Shaping a small helical binder to a bacterial polyketide cyclase family protein

A phenylalanine stood out from a short helix on our target, offering a broad aromatic face to any partner. Nearby lay greasy methionine, leucine and valine side chains, bordered by arginines. The target was a bacterial protein of the polyketide cyclase / dehydrase and lipid transport family.

The target sequence: MSKQLSAHVGIAATPERVWEVLTDLAAYPEWNPFIVRAEGAVGPGRRLTLTMQPVGGRAMTMRPRLIEVDAGRVLRWRGRLVMPGLMDAEHTFALQPQAGGTRLVQSETFRGILVPFVAASLDRSTLPAFAAMNEALKRRAEEPARTGAVAAGGTGSGTP

The starting binder, 63 residues long: DREKENEIGRLRKILRALRRLYRRKKAEADDDDDDDAEKLADMRQLIGYLEDVLEAEEAEARR

Computed backbone of the complex, before any changes:
Amino acid sequence: MSKQLSAHVGIAATPERVWEVLTDLAAYPEWNPFIVRAEGAVGPGRRLTLTMQPVGGRAMTMRPRLIEVDAGRVLRWRGRLVMPGLMDAEHTFALQPQAGGTRLVQSETFRGILVPFVAASLDRSTLPAFAAMNEALKRRAEEPARTGAVAAGGTGSGTP
Amino acid sequence: DREKENEIGRLRKILRALRRLYRRKKAEADDDDDDDAEKLADMRQLIGYLEDVLEAEEAEARR
């Protein structure tokens, strides 16, 4: 059985600027409400250590491997929970140029025998975390580079 | 409900199997092996997550 989560946002910044924010892993604690810490090098085959905070759930540490690093276009990683067949997940950030900036799609496909048991939890806790991350990434990518205003701390989740 | 109760029962069985596997792996672990430590931490984390899911499903079934 499989399940997909997907959330998107329009960002008034170039794909290159969005990519810079997305791949600056050391800065994640400054802005990212979902992946609150990220460690590792960004390159194909490289292993990351991510601390992920679902909405209303326990924080979890994941150690996926990057499987696609296409600068300004796609960042994709894959993780396996404990052993093959329980639950595998493939997480994708896709960046598309569009009028006025970039369309970002954050998606994840889950496969394995645990999917039926956690599907409601994914919808309730993980999907809103994707949306919150997308909005925070949008705000950070749209900021001028440290121009002297109070640059720390984003506003809360909001719709355009 | 018949299908929800069966699903909860299957999750309990999976969770029991994971706890048993965790105990076996912990007893076999080499304290000097970082890979063993990561695997145990991942197992413990999954068990905790599934316990939360099971608790939520059981609470929903009682409504």
């Amino acid at each position: 059985m499989s399940k997909q989560l997907s959330a998107h946002v329009g960002i008034a910044a170039t794909p290159e600027r969005v990519w810079e924010v997305l791949t600056d892993l050391a800065a994640y604690p400054e802005w990212n409400p979902f992946i609150v810490r990220a460690e590792g090098a960004v390159g194909p085959g490289r292993r990351l250590t991510l601390t992920m905070q679902p909405v209303g759930g326990r924080a979890m540490t994941m150690r996926p491997r990057l499987i696609e690093v296409d600068a300004g276009r796609v960042l994709r990683w894959r993780g396996r929970l404990v052993m093959p067949g329980l639950m595998d997940a493939e997480h994708t950030f896709a960046l598309q140029p569009q009028a006025g900036g970039t369309r970002l799609v954050q998606s994840e496909t889950f496969r394995g025998i645990l999917v039926p048991f956690v599907a409601a939890s994914l919808d309730r806790s993980t999907l809103p975390a994707f949306a919150a991350m997308n909005e925070a990434l949008k705000r950070r990518a749209e900021e001028p580079a440290r121009t002297g205003a109070v640059a720390a701390g984003g506003t809360g989740s909001g719709t355009p | 409900d018949r299908e929800k109760e069966n699903e909860i029962g299957r999750l309990r069985k999976i969770l029991r199997a994971l706890r048993r596997l965790y105990r076996r792996k912990k007893a076999e672990a080499d304290d000097d092996d970082d890979d063993d430590a990561e695997k145990l931490a991942d197992m413990r984390q999954l068990i905790g997550y599934l316990e939360d899911v099971l608790e939520a499903e059981e609470a929903e079934a009682r409504r």

Every structure here was predicted, and every verdict on binding was computed from those models rather than measured.

The binder's first helix leaned on that phenylalanine, target Phe117, while its second crossed the greasy patch and met the arginines. Each design was made from, and compared with, the best so far, which we called the template. Mutations were always in the binder.

Design 1 combined Arg10Ile, Glu38Lys, Gln45His and Asp52Glu. Arg10 had touched target Phe117, Gln45 target Met60 and Thr61, and the two acids the target's arginines. The modelled interaction got much weaker. No reliable pose emerged; lysine facing arginines was one plausible cause.

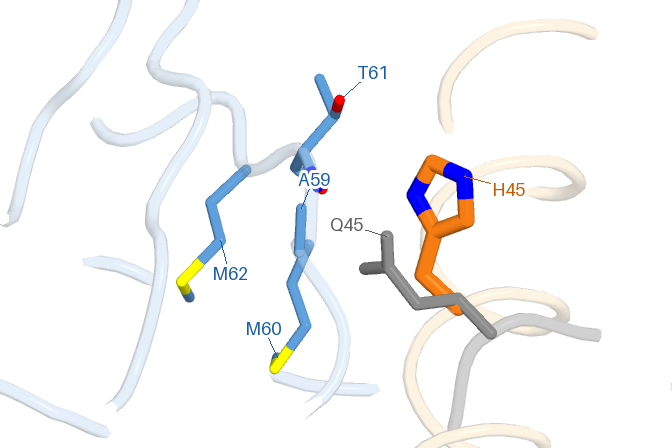
Gln45His by target Met60 and Thr61, with the old side chain gray, the new one orange and target residues blue. The close-ups each come from a single predicted structure, whose polar contacts are dashed; some don't hold up in repeat predictions, and the text doesn't count them.

Design 2 carried Leu11Ile, Gln45Asn and Asp52Gln. The old residues had, respectively, touched target Phe117, hydrogen-bonded to the target's Thr61 backbone and paired with its Arg58. The predicted interaction weakened sharply, leaving no dependable pose. Asparagine may have been too short for that hydrogen bond, and glutamine could not form a salt bridge.

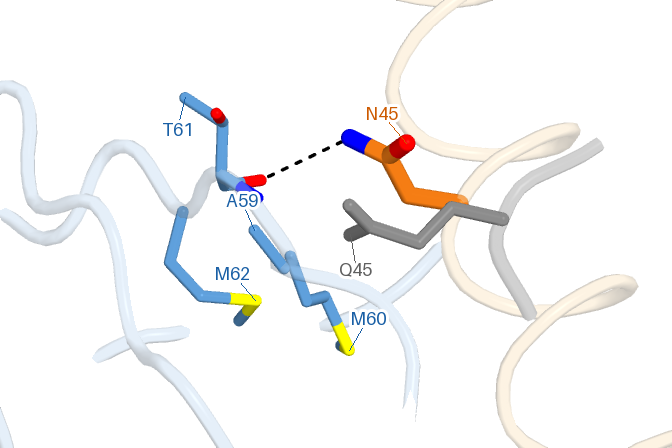
Gln45Asn beside target Met60 and Thr61.

Design 3 tried Arg10Phe, Tyr49Trp and Val53Leu. Arg10 had rested on target Phe117, Tyr49 had touched target Met60 and Val118 and hydrogen-bonded to Ser121, and Val53 had grazed the target helix. The modelled interaction got weaker. Phe10 kept Phe117, Leu53 met Val118, and Trp49 reached target Met87 but missed the hydrogen bond. Binder Leu11 also lost Phe117, so the added bulk perhaps disturbed the fit.

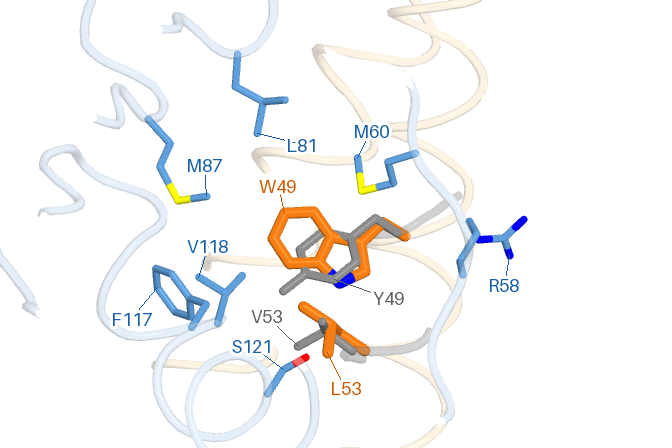
Tyr49Trp and Val53Leu near target Met60, Met87, Val118 and Ser121.

Design 4 brought Glu7Phe, Gln45Leu, Leu46Gly and Leu50Lys. Glu7 had touched target Phe117 and Gln45 target Thr61; both leucines had met target Leu114, with Leu46 also covering Leu81 and Val82. The result was a far weaker modelled interaction and an uncertain pose. Glycine and lysine probably stripped away the hydrophobic centre.

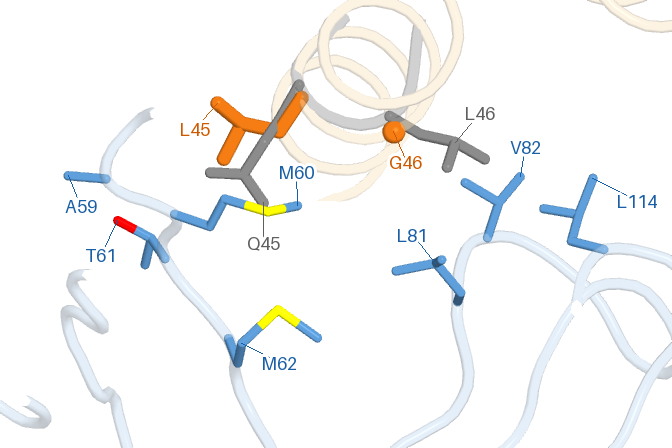
Gln45Leu and Leu46Gly, overlaid on the template pose, near target Thr61, Leu81, Val82 and Leu114.

Design 5 had Glu7Ile, Leu18Phe, Gln45Ser and Asp52Gln, at positions that had met the target's Phe117, Leu86 (faintly), Thr61 and Arg58, respectively. The interaction weakened in the model. Phe18 settled against Leu86 and Gln52 bonded to the Arg58 backbone, but Ser45 hardly reached Thr61, and salt bridges to target Arg58 and Arg63 disappeared. Those losses apparently outweighed the gains.

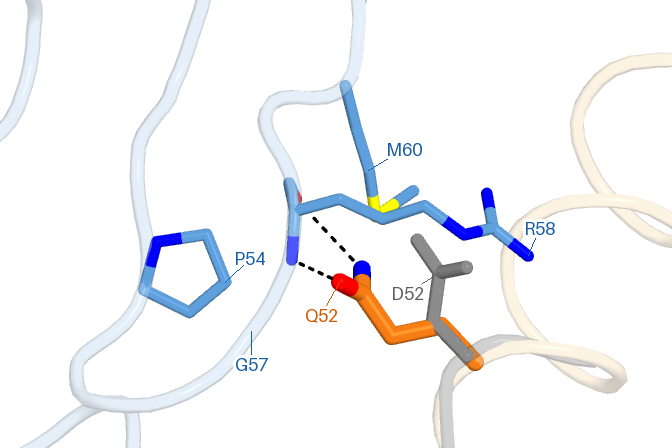
Asp52Gln by target Gly57 and Arg58, with the old binder overlaid on the new pose.

Design 6 joined Glu7Asn, Glu38Val, Leu50Tyr and Asp52Glu. Glu7 had touched target Phe117, Leu50 target Leu114, and the other two the target's arginines. The modelled interaction fell away steeply. With no trustworthy pose, crowding by tyrosine was only a guess.

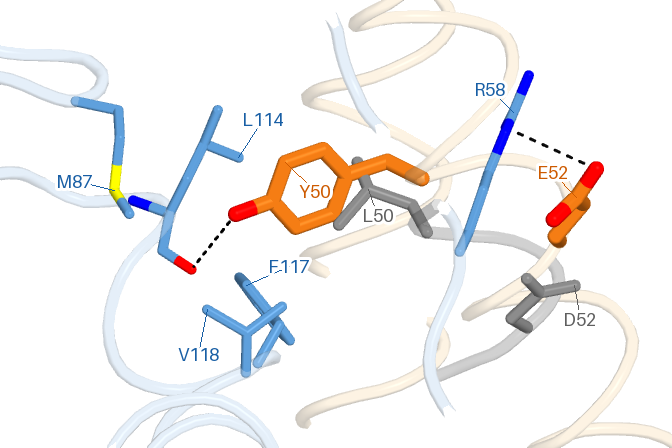
Leu50Tyr and Asp52Glu near target Leu114, Val118 and Arg58.

Design 7 introduced Leu11Phe, Glu38Met, Met43Phe and Tyr49Trp. Their predecessors had met, in order, the target's Phe117, Arg47 and Arg63, Val82, and the patch around Met60. The modelled interaction stayed about level. Both phenylalanines kept the old partners and Trp49 added target Met87, but Met38 made no lasting contact and binder Ile14 and Leu46 left target Leu114. Gains and losses seemed to cancel.

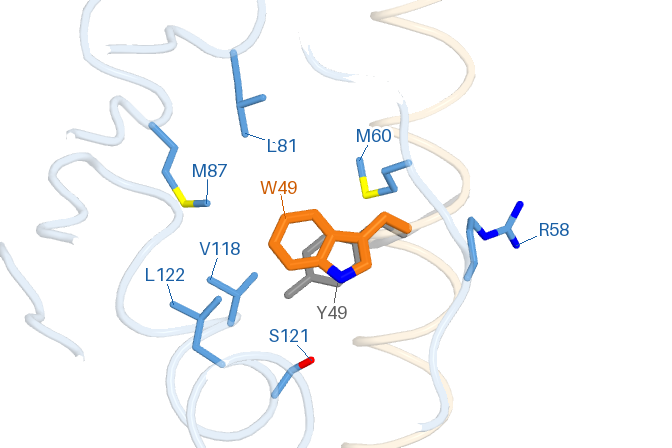
Tyr49Trp among target Met60, Met87 and Val118.

Design 8 used Arg10Gly, Leu11Phe, Asp52Asn and Glu57Lys. The first two positions had touched target Phe117, Asp52 had paired with target Arg58, and Glu57 had brushed target Ala120. The predicted interaction became much weaker, with no clear placement. Glycine may have loosened the helix while asparagine gave up the salt bridge.

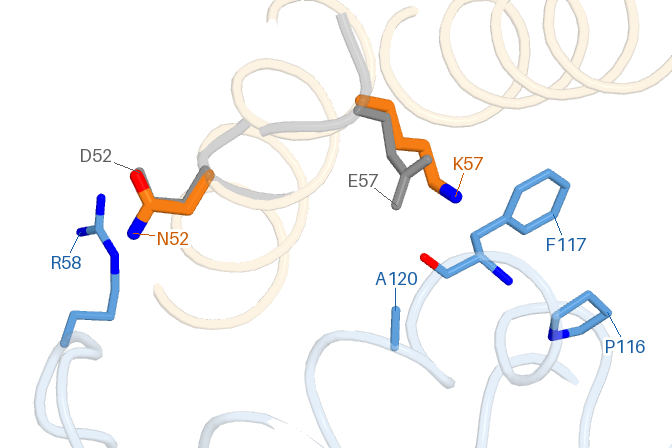
Asp52Asn and Glu57Lys, overlaid on the template pose, near target Arg58 and Ala120.

Design 9 contained Glu7Met, Leu11Glu, Leu50Trp and Val53Leu. Glu7 and Leu11 had flanked target Phe117, Leu50 had touched target Leu114, and Val53 had skimmed the target helix. The modelled interaction was far weaker and the pose unresolved. A charge against the aromatic ring and extra bulk nearby were both suspects.

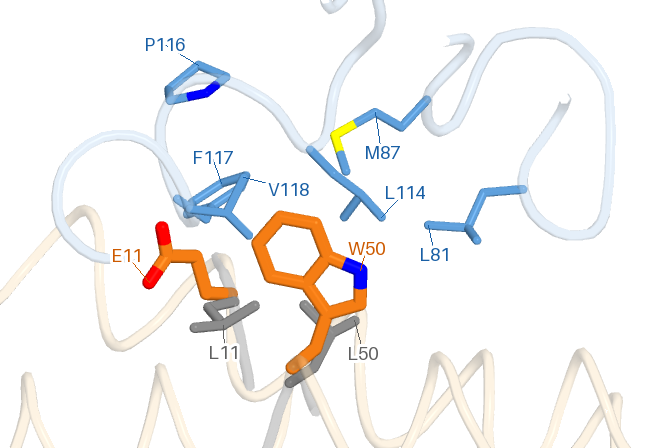
Leu50Trp and Leu11Glu, overlaid on the template pose, near target Leu114 and Phe117.

Design 10 made Glu7Trp, Asp42Gln and Gln45Phe, replacing residues that had touched target Phe117, paired with target Arg63 and bonded to the target's Thr61 backbone. The modelled interaction weakened greatly. Trp7 kept Phe117, Gln42 took over the backbone bond, and Phe45 touched target Met60, which binder Tyr49 lost. The new ring may have displaced its neighbour, and the salt bridge from position 42 was gone.

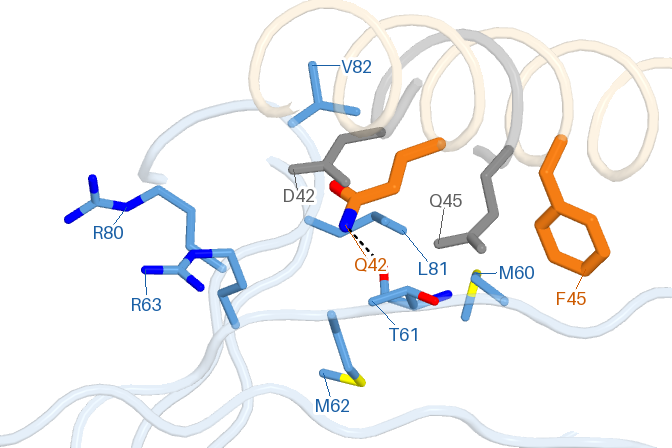
Asp42Gln and Gln45Phe near target Met60, Thr61, Arg63 and Leu81.

Design 11 held Glu7Pro, Tyr49Asp and Leu50Ser, where the old side chains had met the target's Phe117, Met60 and Val118, and Leu114. Predicted binding dropped heavily, and no convincing pose remained. Small polar residues presumably left the greasy patch uncovered, and proline could have bent the helix.

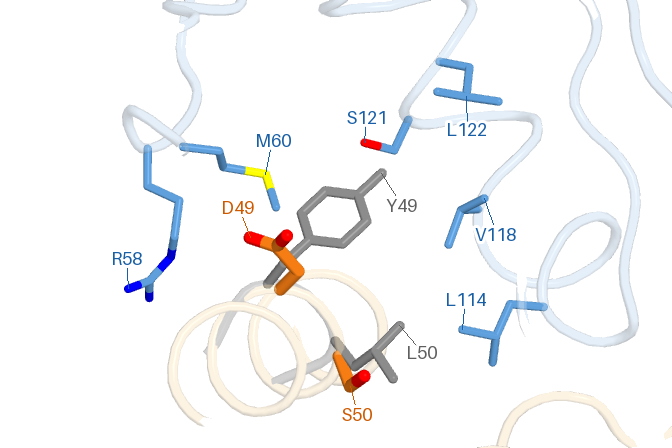
Tyr49Asp and Leu50Ser, overlaid on the template pose, near target Met60, Leu114 and Val118.

Design 12 tested Ile14Trp, Met43Phe and Leu50Trp. Ile14 had touched target Leu114 and Phe117, Met43 target Val82, and Leu50 target Leu114. The modelled interaction got much weaker. The binder shifted, Trp50 moved to target Val118, Ser121 and Leu122, and binder Leu11, Leu46 and Tyr49 each lost a hydrophobic partner. Position 50 seemed particular about size, having fared badly with larger and smaller residues alike.

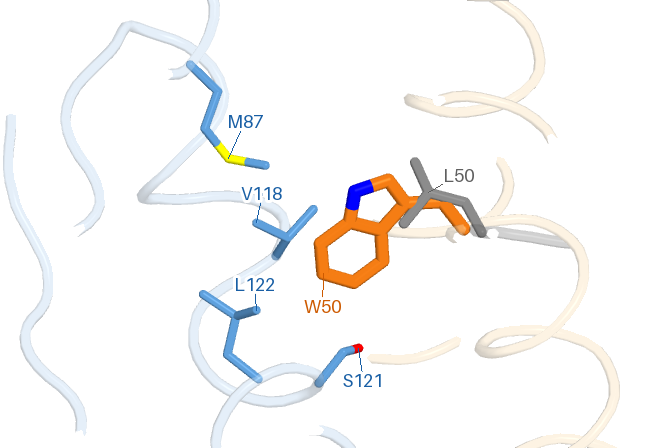
Leu50Trp by target Val118, Ser121 and Leu122, with the old binder overlaid on the new pose.

Design 13 grouped Ile14Gln, Glu38Gln, Tyr49Arg and Asp52Arg. Ile14 and Tyr49 had covered hydrophobic target surface, and the acids had paired with target arginines. A much weaker modelled interaction followed, without a credible pose. The new arginines probably repelled target Arg58.

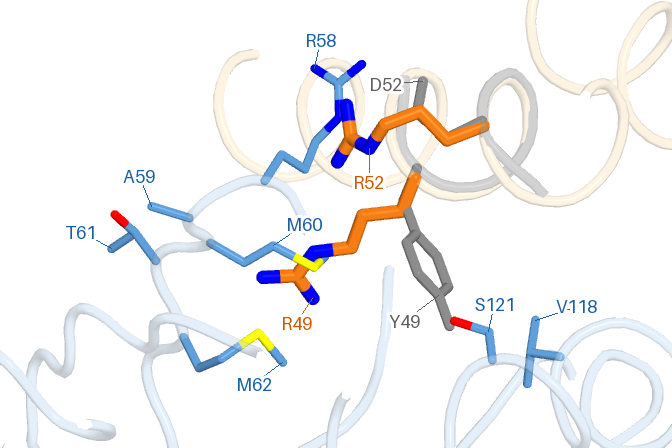
Tyr49Arg and Asp52Arg, overlaid on the template pose, near target Arg58 and Met60.

Design 14 offered Glu7Trp, Ile14Met and Leu18Gln. Glu7 had touched target Phe117, Ile14 both Phe117 and Leu114, and Leu18, lightly, Leu86. The modelled interaction was essentially unchanged. Trp7 added target Pro116, Met14 kept both partners, and Gln18 drifted clear. Binder Glu51 gained a salt bridge to target Arg58 while others to Arg47 and Arg63 broke, suggesting an even trade.

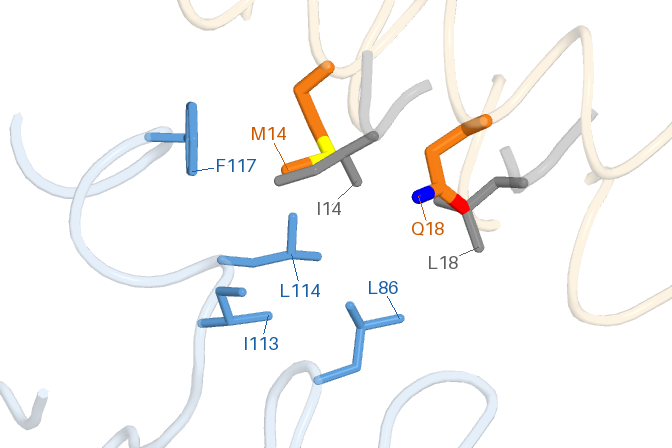
Ile14Met and Leu18Gln near target Leu86, Leu114 and Phe117.

Design 15 comprised Leu11Ile, Asp42Val, Gln45Thr and Leu50Tyr, whose original residues had met the target's Phe117, Arg63, Thr61 and Leu114 in turn. The interaction was predicted to be far weaker, and the pose was indeterminate. Beta-branched residues suit helices poorly, which may have compounded the loss of polar contacts.

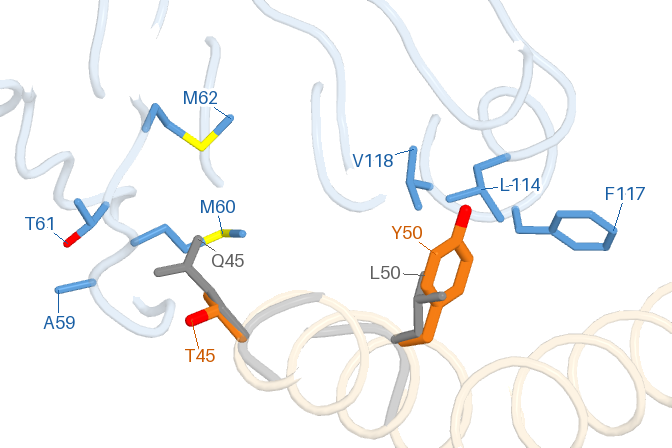
Gln45Thr and Leu50Tyr, overlaid on the template pose, near target Thr61 and Leu114.

Design 16 applied Glu38Lys, Asp42Ser, Tyr49Phe and Val53Leu. Both acids had paired with target Arg63, Tyr49 had bonded to target Ser121, and Val53 had lain just beside it. The modelled interaction weakened severely. The binder slid: Lys38 found no partner, Ser42 met target Val82, Phe49 kept only target Met60, and Leu53 touched Ser121. Losing those polar anchors together probably allowed the movement.

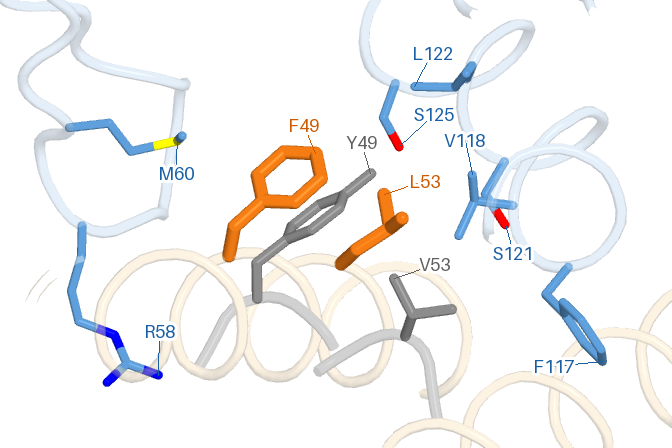
Tyr49Phe and Val53Leu near target Met60, Val118 and Ser121.

Design 17 combined Glu7Phe, Lys39Tyr, Gly48Ala and Ala56Glu. Glu7 had touched target Phe117, the Gly48 backbone had bonded to target Arg58, and the others had no lasting contacts. The modelled interaction got stronger, and this became the template. Phe7 lay against Phe117, Tyr39 reached target Val82, and Ala48 touched Arg58. Glu56 approached target Arg124, which now paired with binder Glu60. Extending the edges around an intact centre probably helped, though no mutation could be credited alone.

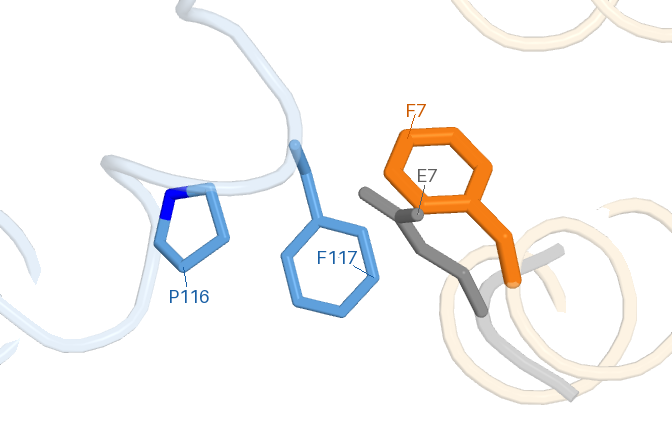
Glu7Phe beside target Pro116 and Phe117.

Design 18 added Glu38Gln, Tyr49Trp and Glu57Tyr. Glu38 had paired with target Arg47 and Arg63, Tyr49 had met target Met60, Val118 and Ser121, and Glu57 had lacked a regular partner. The modelled interaction strengthened, so this design took over as template. Gln38 still touched Arg63. Trp49 kept the old contacts, hydrogen bond included, and reached target Leu81, Met87 and Leu122. Tyr57 lay against target Phe117 and bonded to its backbone, while binder Phe7 gained target Pro116. Since tryptophan had brought no net gain in designs 3 and 7, any benefit likely depended on its neighbours.

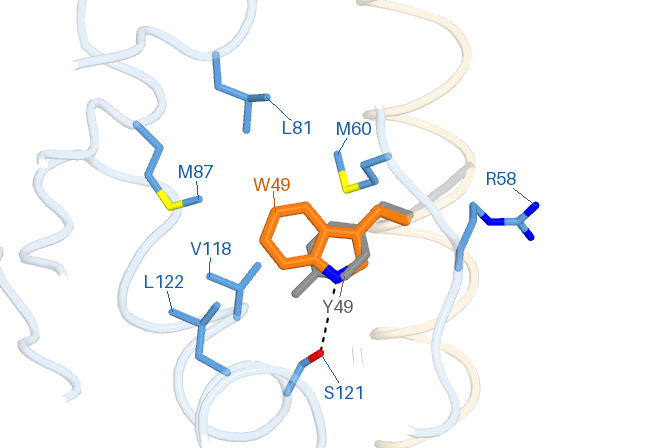
Tyr49Trp among target Met60, Leu81, Met87, Val118, Ser121 and Leu122.

Design 19 tried Leu11Phe, Arg24Ala and Ala59Glu; only Leu11 had held a steady contact, with target Phe117. The modelled interaction hardly moved, and the template stayed. Phe11 kept that partner and the other two remained clear of the target. Binder Ile14 lost target Leu114, and Trp49 lost target Leu81 and Ser121, so the larger ring apparently bought nothing.

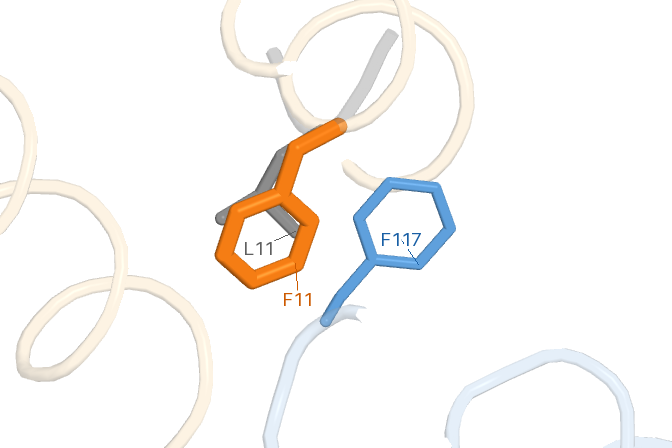
Leu11Phe beside target Phe117.

The best overall was design 18, carrying Glu7Phe, Glu38Gln, Lys39Tyr, Gly48Ala, Tyr49Trp, Ala56Glu and Glu57Tyr. Its modelled interaction was much stronger than the starting binder's, and its interface was confidently predicted.

Its sequence: DREKENFIGRLRKILRALRRLYRRKKAEADDDDDDDAQYLADMRQLIAWLEDVLEEYEAEARR

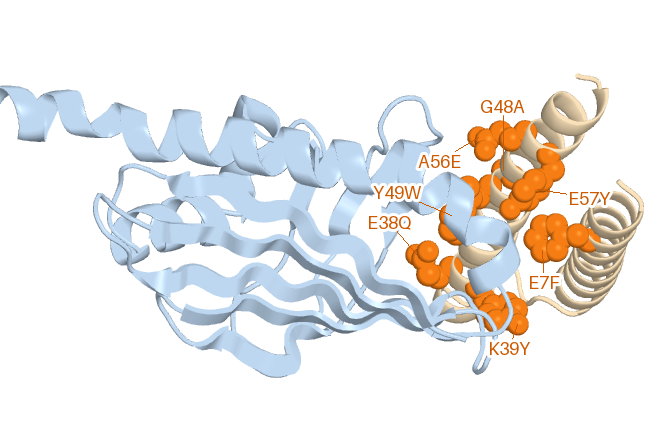
The final complex, target pale blue and binder pale orange, with side chains that differ from the start as orange spheres.

What did this target want? Because mutations came in groups, the lessons were inferences. The predictions favored surrounding target Phe117 with binder Phe7, Arg10, Leu11, Ile14 and Tyr57. In the centre they favored leucines at binder positions 46 and 50 against target Leu114, and a large, hydrogen-bonding aromatic at 49 between target Met60 and Ser121, with binder Tyr39 and Met43 covering target Val82. Around the rim they favored binder Gln45 at the target's Thr61 backbone, and acids at 42, 52 and 56 facing target Arg63, Arg58 and Arg124; the acid at 38 was dispensable.

Every design that replaced binder Arg10, Asp42, Gln45, Leu50, Asp52 or Val53 had a weaker modelled interaction. The predictions favored keeping those residues, avoiding charges in the greasy centre and new positive charges opposite the arginines, and seeking extra contact at the edges.